# Designing a nanobody against ribosomal protein uL29

The target was uL29 from Myxococcia, a protein of the large ribosomal subunit. The sequence used may represent only one domain of it.

Target sequence: MIAKELRTKDDKELNVLLAEARSKLFDHKIKNGIHQLVDVSQIRKTRREIARIETILRSREIAKASQAEQE

The binder was a nanobody, a single antibody domain with three binding loops, CDR1 to CDR3.

Starting nanobody sequence: QVQLVESGGGLVQAGGSLRLSCAASGSVSLIVKMGWYRQAPGKQRELVAVIYASGSTKYADSVEGRSTISSDNAKNTVYLQLSSLKPEDTAVYYCNANLLRNVRNGEVENYWGQGTQVTVSS

Modelled complex:
């Protein structure tokens, strides 16, 4: 999911997406038998999605703290 | 408290089929992931099939093409259909779930069932 779509989500929705992405990352790292290849591109893609979600949540947290100080 | 209850295991002849069920009961919050892992004697636990809240799935290569994971969200239940069973599929199959613990930070709680034995005879 791209950052533009993620920014339409509220904090609760983003935290659900974050939980799912973290769960996917764990599963992409697991090797399943002798011939199982680790899909490096899926690991990288999932890490980038996690980072996008965390960045949006962090900037919203900073914005809330700044607004509280201006009152 | 959440409990995962597995069913559908047992003894099956090679080439046969099984359907495993896992139901989450108790104080079930939003399920982020539900699925199946297995452990054969002397081996590490491995992923078999999982389904995520979004509906996306992941299968182990060893069961891809002969397994289907599905969910019934109204019942908090996941099903795994295995066909063309092989002696190599003999293992204890464990249900696993990630449930959302805290919506404010994305923390999950991880739950495991007690496991159900699947034995495939030749």
């Amino acid at each position: 999911m791209i950052a533009k779509e993620l920014r339409t989500k509220d904090d609760k929705e983003l935290n659900v997406l974050l939980a799912e992405a973290r769960s996917k990352l764990f599963d992409h790292k697991i090797k399943n038998g002798i011939h199982q290849l680790v899909d490096v591109s899926q690991i990288r893609k999932t890490r980038r999605e996690i980072a996008r979600i965390e960045t949006i949540l962090r900037s919203r947290e900073i914005a809330k703290a700044s607004q509280a100080e201006q009152e | 408290q959440v409990q995962l209850v597995e069913s559908g295991g047992g003894l099956v002849q090679a080439g046969g089929s099984l359907r495993l069920s896992c139901a989450a009961s108790g104080s079930v919050s939003l399920i982020v992931k539900m699925g199946w892992y297995r452990q054969a004697p002397g081996k590490q636990r491995e992923l078999v099939a999982v389904i995520y809240a979004s509906g996306s799935t992941k299968y182990a290569d060893s069961v891809e093409g002969r397994s289907t994971i599905s969910s019934d969200n109204a019942k908090n239940t996941v099903y795994l259909q295995l066909s063309s069973l092989k002696p190599e599929d003999t293992a204890v199959y464990y249900c696993n779930a990630n449930l959302l613990r805290n919506v404010r930070n994305g923390e999950v709680e991880n739950y495991w069932g007690q496991g159900t034995q699947v034995t495939v005879s030749s």

The site ran along a helical stretch of the target, from Lys12 to Ile30, and into the loop at Lys31 and Asn32. Its surface mixed charged and polar side chains with a few nonpolar ones, such as Val16 and Ala19. Residues are numbered sequentially along each chain, not by an antibody convention.

All structures and binding outcomes here were computed, and none was measured in an experiment. Each candidate carried one swap, chosen by a script, and was compared with the current lead, the best design up to that point.

## CDR2 and CDR3 along the helix

The first candidate changed the binder's tyrosine 52 to serine in CDR2. The tyrosine had rested against the target's Glu20, Ser23 and Lys24 and hydrogen-bonded to Asp27. Binding was predicted to be far weaker, and the swap was dropped. The calculation found no reliable placement for this nanobody. Serine keeps a hydroxyl, but probably could neither cover the same stretch of helix nor reach Asp27.

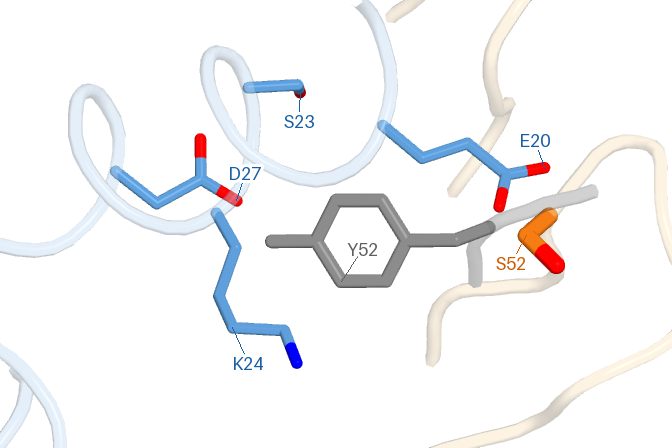
Binder tyrosine 52 to serine, with the old side chain gray, the new one orange, and target residues Glu20, Ser23, Lys24 and Asp27 blue. In every panel, a dashed line is a polar contact in that particular model; some don't hold up in repeat predictions, and the text doesn't count them.

Two positions along, the binder's serine 54 was changed to glycine. The serine had hydrogen-bonded to the target's Glu20 through both backbone and side chain. The modelled interaction got much weaker, and the candidate was set aside. No trustworthy complex emerged, so the cause is an inference: glycine removes a hydroxyl suited to the glutamate and may also loosen the loop.

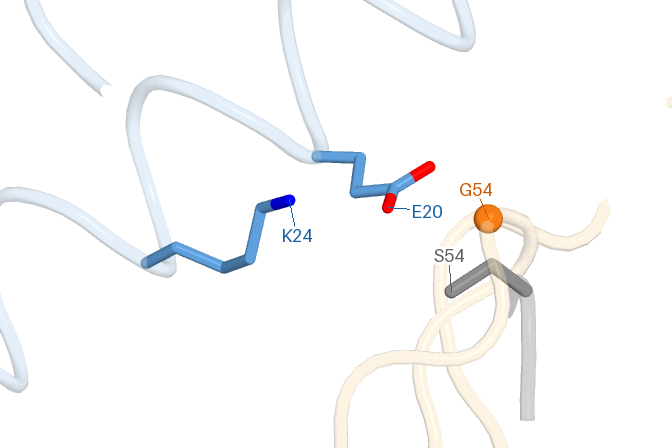
Binder serine 54 to glycine, shown with the target's Glu20 and Lys24.

Next came lysine 58 to leucine, at a CDR2 position that lay against the target's Asp27 and His28. This candidate was predicted to bind more tightly and became the current lead. Leucine kept those contacts, while the binder's Lys33 settled against Ser23 and Asp27 and the backbone of its Tyr59 hydrogen-bonded to the target's Lys31. The old lysine had formed no salt bridge, so a nonpolar side chain plausibly did the same packing without bringing a positive charge near Lys31.

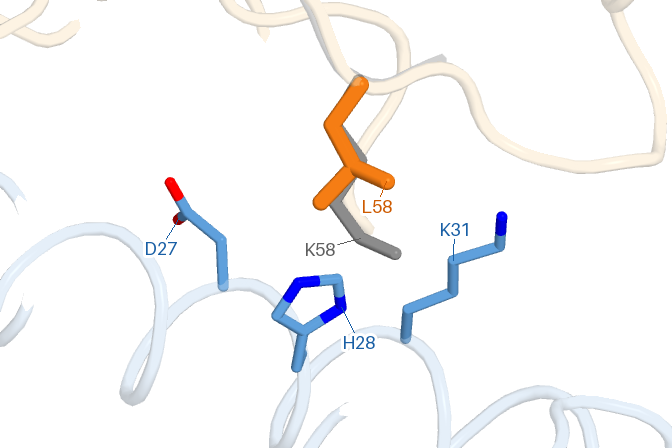
Binder lysine 58 to leucine, beside the target's Asp27, His28 and Lys31.

In CDR3, valine 103 was swapped to proline. The valine had touched the target's Lys12 and made a backbone hydrogen bond to Asn15. Predicted binding was essentially unchanged, and valine stayed. Proline preserved the backbone bond and gave up the Lys12 contact, which suggests that this contact contributed little.

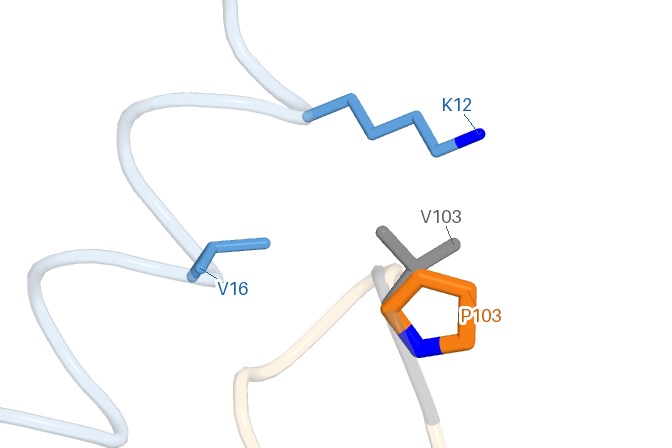
Binder valine 103 to proline, near the target's Lys12 and Val16.

Another candidate changed serine 56 to arginine in CDR2, where the serine had hydrogen-bonded to the target's Lys24. The calculation disfavored it, and it was not kept. The arginine put its positive charge close to that of Lys24, so a hydrogen bond appears to have been traded for repulsion.

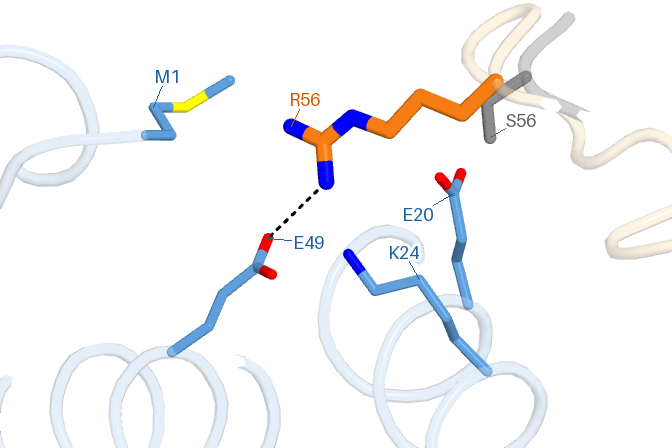
Binder serine 56 to arginine, drawn with the target's Met1, Glu20, Lys24 and Glu49.

The binder's asparagine 98, a CDR3 residue hydrogen-bonded to the target's Ser23, was then swapped to serine. This was expected to hurt binding, so asparagine remained. The serine held no lasting contact with the target, probably because it was too short. The binder's Lys33 picked up a hydrogen bond to Ser23 but no longer nestled against Asp27.

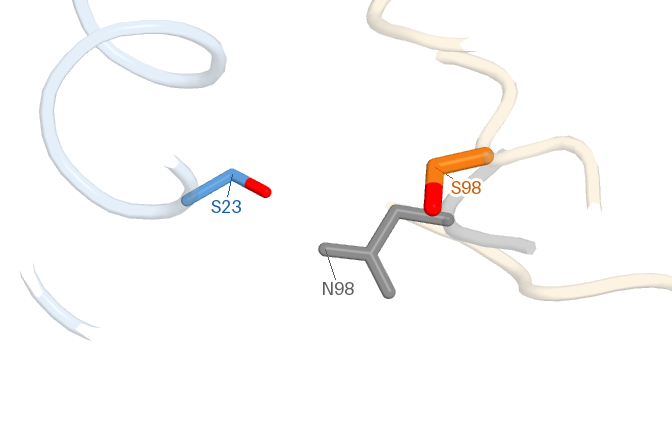
Binder asparagine 98 to serine, opposite the target's Ser23.

## CDR2 at the middle of the helix, CDR3 beside it

The swap of tyrosine 52 to valine replaced the binder ring that covered the target's Glu20, Ser23 and Lys24 and bonded to Asp27. The candidate was predicted to bind far more weakly and was discarded. Again the nanobody could not be placed with confidence. Valine is nonpolar, but it lacks tyrosine's reach, flat face and hydroxyl, any of which may have mattered.

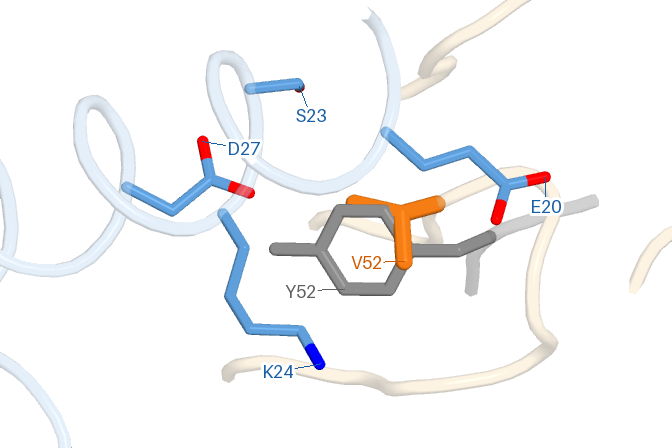
Binder tyrosine 52 to valine, facing the target's Glu20, Ser23, Lys24 and Asp27.

Next door, the binder's alanine 53 was changed to tyrosine. The alanine had only grazed the target's Glu20. The modelled interaction got stronger, and this candidate took over as the current lead, with Leu58 retained. The new ring lay against Glu13 and Val16, with a hydrogen bond to Glu13 and a backbone hydrogen bond to Glu20. The likely benefit was that a large side chain covered helix surface that alanine had left unused.

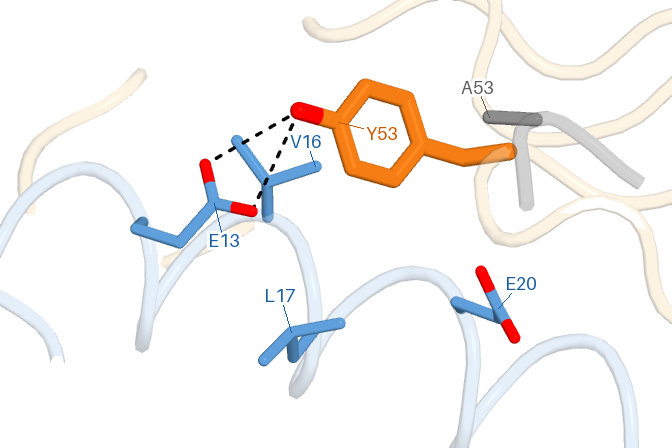
Binder alanine 53 to tyrosine, with the target's Glu13, Val16, Leu17 and Glu20.

Valine 103 to proline was tried again, now alongside Tyr53. The binder's valine still touched the target's Lys12 and bonded to Asn15 through its backbone. The calculation showed no clear preference, and the swap was left out. As before, proline kept only the backbone bond, so the position seemed tolerant in both backgrounds.

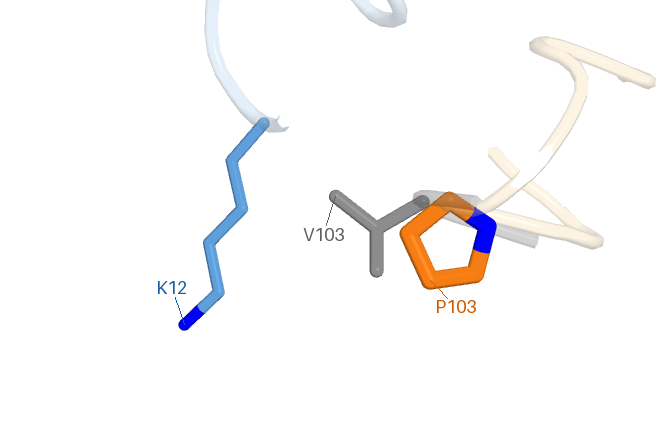
Binder valine 103 to proline, next to the target's Lys12.

The following candidate changed asparagine 98 to glutamine, lengthening the binder side chain that hydrogen-bonded to the target's Ser23. It was favored by the calculation and became the current lead, carrying Leu58 and Tyr53 with it. Glutamine kept the bond to Ser23 while contacts shifted elsewhere. The binder's Lys33 also bonded to Ser23, its Leu30 met Lys12, and its Leu47 met Lys31. In exchange, its Tyr37 lost a hydrogen bond to Asp27, Tyr52 left Ser23, and Val103 left Lys12. The longer amide may have let the nanobody sit more comfortably, though no single contact explains the gain.

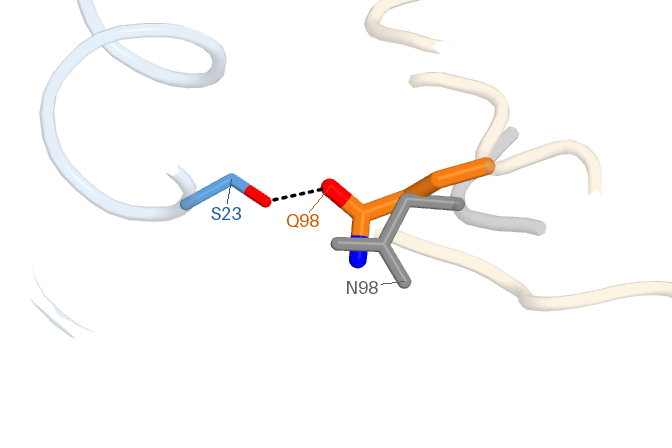
Binder asparagine 98 to glutamine, across from the target's Ser23.

In that design, tyrosine 52 was swapped to lysine. The binder's tyrosine had been lying on the target's Glu20 and Lys24 and hydrogen-bonding to Asp27. Predicted binding fell sharply, and tyrosine was retained. No dependable binding arrangement was found. Lysine could in principle pair with either acidic residue, but its failure alongside serine and valine suggests that the site needed the broad ring, perhaps together with its hydroxyl.

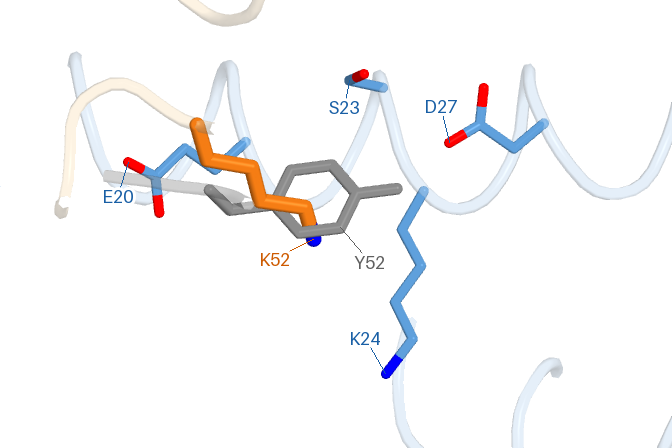
Binder tyrosine 52 to lysine, set against the target's Glu20, Ser23, Lys24 and Asp27.

## Both ends of the site and the Glu20 patch

At one end of the site, the binder's valine 103, by then resting against the target's Asn15, was changed to leucine. The modelled interaction was about as strong as before, and the current lead stood. Leucine touched Lys12 instead, and the binder's Leu100 gained contact with Ala19. As with proline, the local contacts seemed to move without adding much.

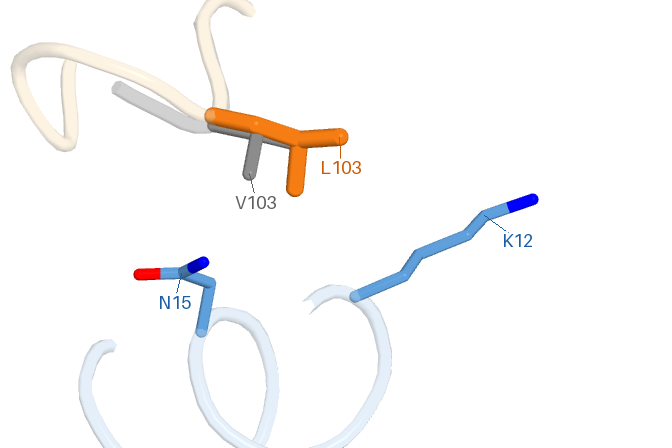
Binder valine 103 to leucine, with the target's Lys12 and Asn15.

Toward the other end, leucine 58 was swapped to phenylalanine. The binder's leucine had fitted against the target's Asp27, His28 and Lys31. This candidate was predicted to bind more weakly and was not adopted. The ring touched the same residues, and the binder's Tyr52 regained Ser23. However, framework residue Leu47 lost the target's Lys31, and framework residue Asp61 lost its hydrogen bonds to Asn32. The bulkier, stiffer side chain may have pushed the framework away from the target's loop.

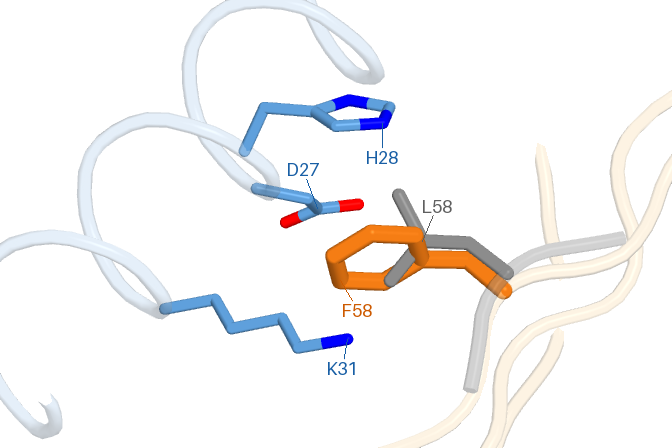
Binder leucine 58 to phenylalanine, beside the target's Asp27, His28 and Lys31.

The swap of serine 54 to aspartate altered the binder residue whose backbone and hydroxyl both bonded to the target's Glu20. The calculation strongly disfavored it, and serine stayed. Aspartate kept the backbone bond and formed a salt bridge with Lys24, but it lay against Glu20, negative charge beside negative charge. Among other shifts, the binder's Tyr53 moved from Glu13 toward Glu20, and its Leu30 and Leu47 lost their contacts with Lys12 and Lys31. Repulsion probably outweighed the salt bridge, and like glycine, aspartate lacked a hydroxyl to donate to Glu20.

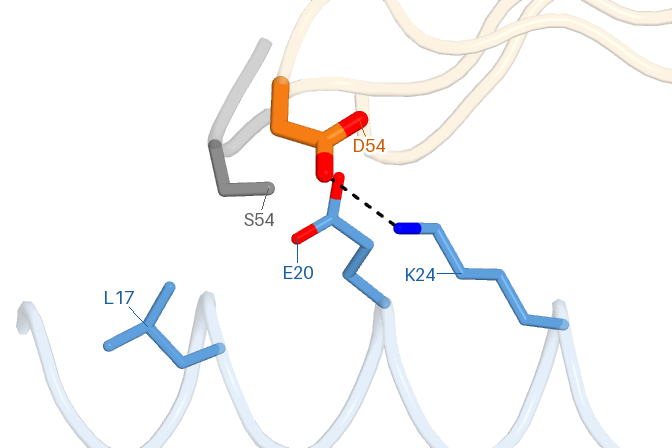
Binder serine 54 to aspartate, among the target's Leu17, Glu20 and Lys24.

Farther along CDR3, valine 108 was changed to threonine. This binder residue had made only glancing contact with the target's Ala19. The swap was expected neither to help nor to hurt, and it was not carried forward. Threonine, similar in shape, was just as marginal, so its hydroxyl apparently had nothing useful to reach.

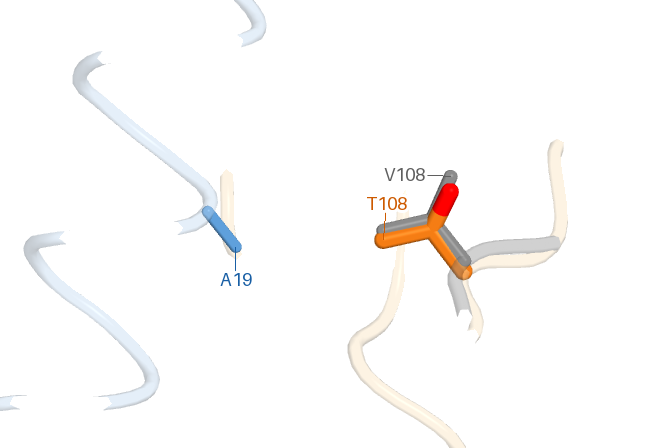
Binder valine 108 to threonine, near the target's Ala19.

The binder's leucine 58, still in contact with the target's Asp27, His28 and Lys31, was next swapped to methionine. Predicted binding held level, and leucine was kept. Methionine touched the same residues. Taken with lysine and phenylalanine, this suggests that the spot suited an uncharged aliphatic side chain better than a charged or aromatic one.

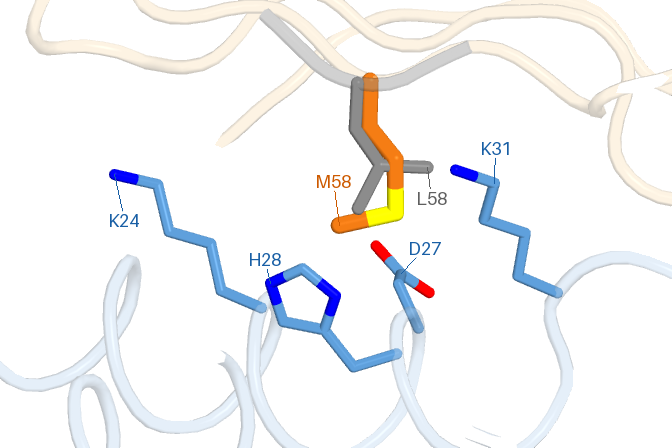
Binder leucine 58 to methionine, shown with the target's Lys24, Asp27, His28 and Lys31.

## CDR1 and CDR2 around Val16

In CDR1, leucine 30 was changed to isoleucine. The binder's leucine had leaned on the target's Lys12. The candidate was predicted to bind about as tightly as the current lead and did not replace it. Isoleucine touched Val16 instead, and the binder's Leu47 lost contact with Lys31. One small nonpolar contact seems to have served about as well as another.

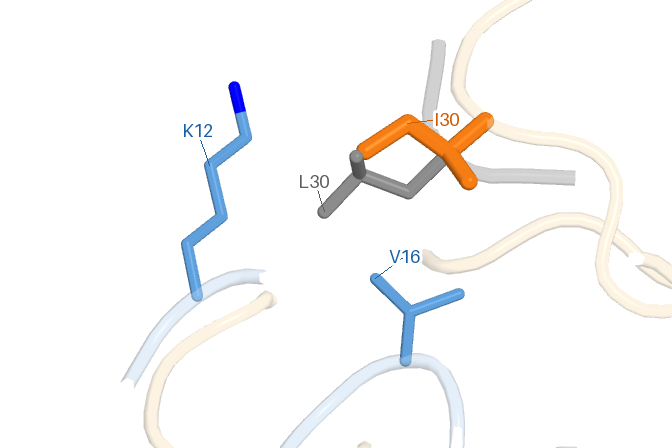
Binder leucine 30 to isoleucine, with the target's Lys12 and Val16.

Leucine 30 to proline put a ring-constrained residue in place of the same binder side chain against the target's Lys12. The modelled interaction again changed little, and leucine remained. Proline also settled on Val16, suggesting that this edge of the interface accepted several nonpolar shapes.

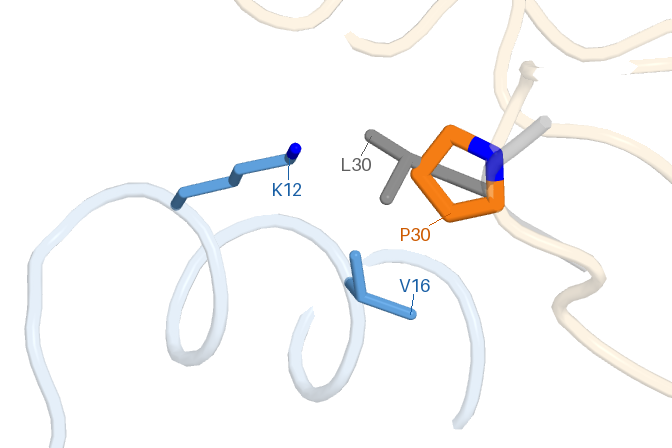
Binder leucine 30 to proline, near the target's Lys12 and Val16.

In CDR2, tyrosine 53 was swapped to phenylalanine. At this stage the binder's tyrosine covered the target's Glu13, Val16 and Leu17 and made a backbone hydrogen bond to Glu20. The calculation rated the two about equally, so tyrosine stayed. Phenylalanine reproduced all these contacts, which implies that the earlier gain over alanine came mainly from the ring and owed little to the hydroxyl.

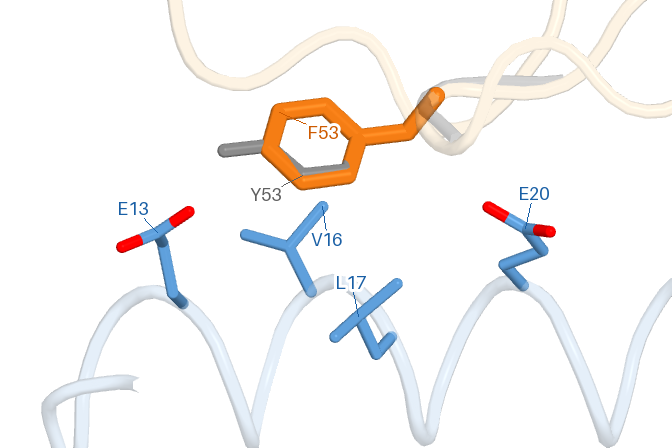
Binder tyrosine 53 to phenylalanine, over the target's Glu13, Val16, Leu17 and Glu20.

## The assembled interface

The best design overall combined lysine 58 to leucine, alanine 53 to tyrosine and asparagine 98 to glutamine. It was predicted to bind far more tightly than the starting nanobody, and its interface was modelled with confidence.

Final nanobody sequence: QVQLVESGGGLVQAGGSLRLSCAASGSVSLIVKMGWYRQAPGKQRELVAVIYYSGSTLYADSVEGRSTISSDNAKNTVYLQLSSLKPEDTAVYYCNAQLLRNVRNGEVENYWGQGTQVTVSS

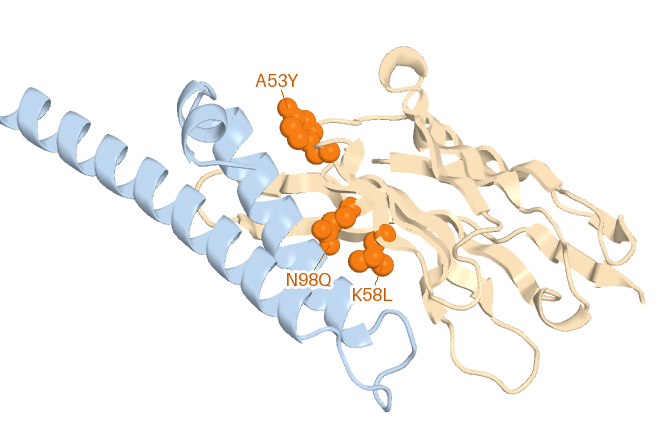
The whole final complex, with the target pale blue, the binder pale orange and the side chains that differ from the start as orange spheres.

## What the target wants from a binder

The predictions favored an interface centered on CDR2, against the target's Glu20, Lys24 and Asp27. Binder position 52 called for tyrosine, with its ring on the helix and a hydrogen bond to Asp27. Positions 54 and 56 did best as serine, a small neutral residue that could hydrogen-bond to Glu20 and Lys24.

Around this core, the calculation favored an aromatic ring at binder position 53, either tyrosine or phenylalanine, over the target's Glu13, Val16 and Leu17. It preferred leucine or methionine at 58, against Asp27, His28 and Lys31. At 98 it preferred an amide long enough to reach Ser23, with glutamine ahead of asparagine.

The final model also used the binder's Lys33 in a salt bridge with Asp27, its Val32 against Ala19 and Glu20, and its Leu47, Tyr59 and Asp61 around Lys31 and Asn32. These positions were never varied, so their importance was untested. Binder positions 30, 103 and 108 accepted the swaps tried with no clear predicted gain or loss.

The predictions argued against replacing Tyr52, removing the hydroxyl at 54, shortening the side chain at 98, or putting lysine or a bulky ring at 58. They also disfavored an acidic residue beside the target's Glu20 or a basic one beside its Lys24. Because these opposite charges sit only a helical turn apart, a charged binder residue that pairs with one risks repelling the other, and neutral hydrogen-bonding side chains were the favored partners.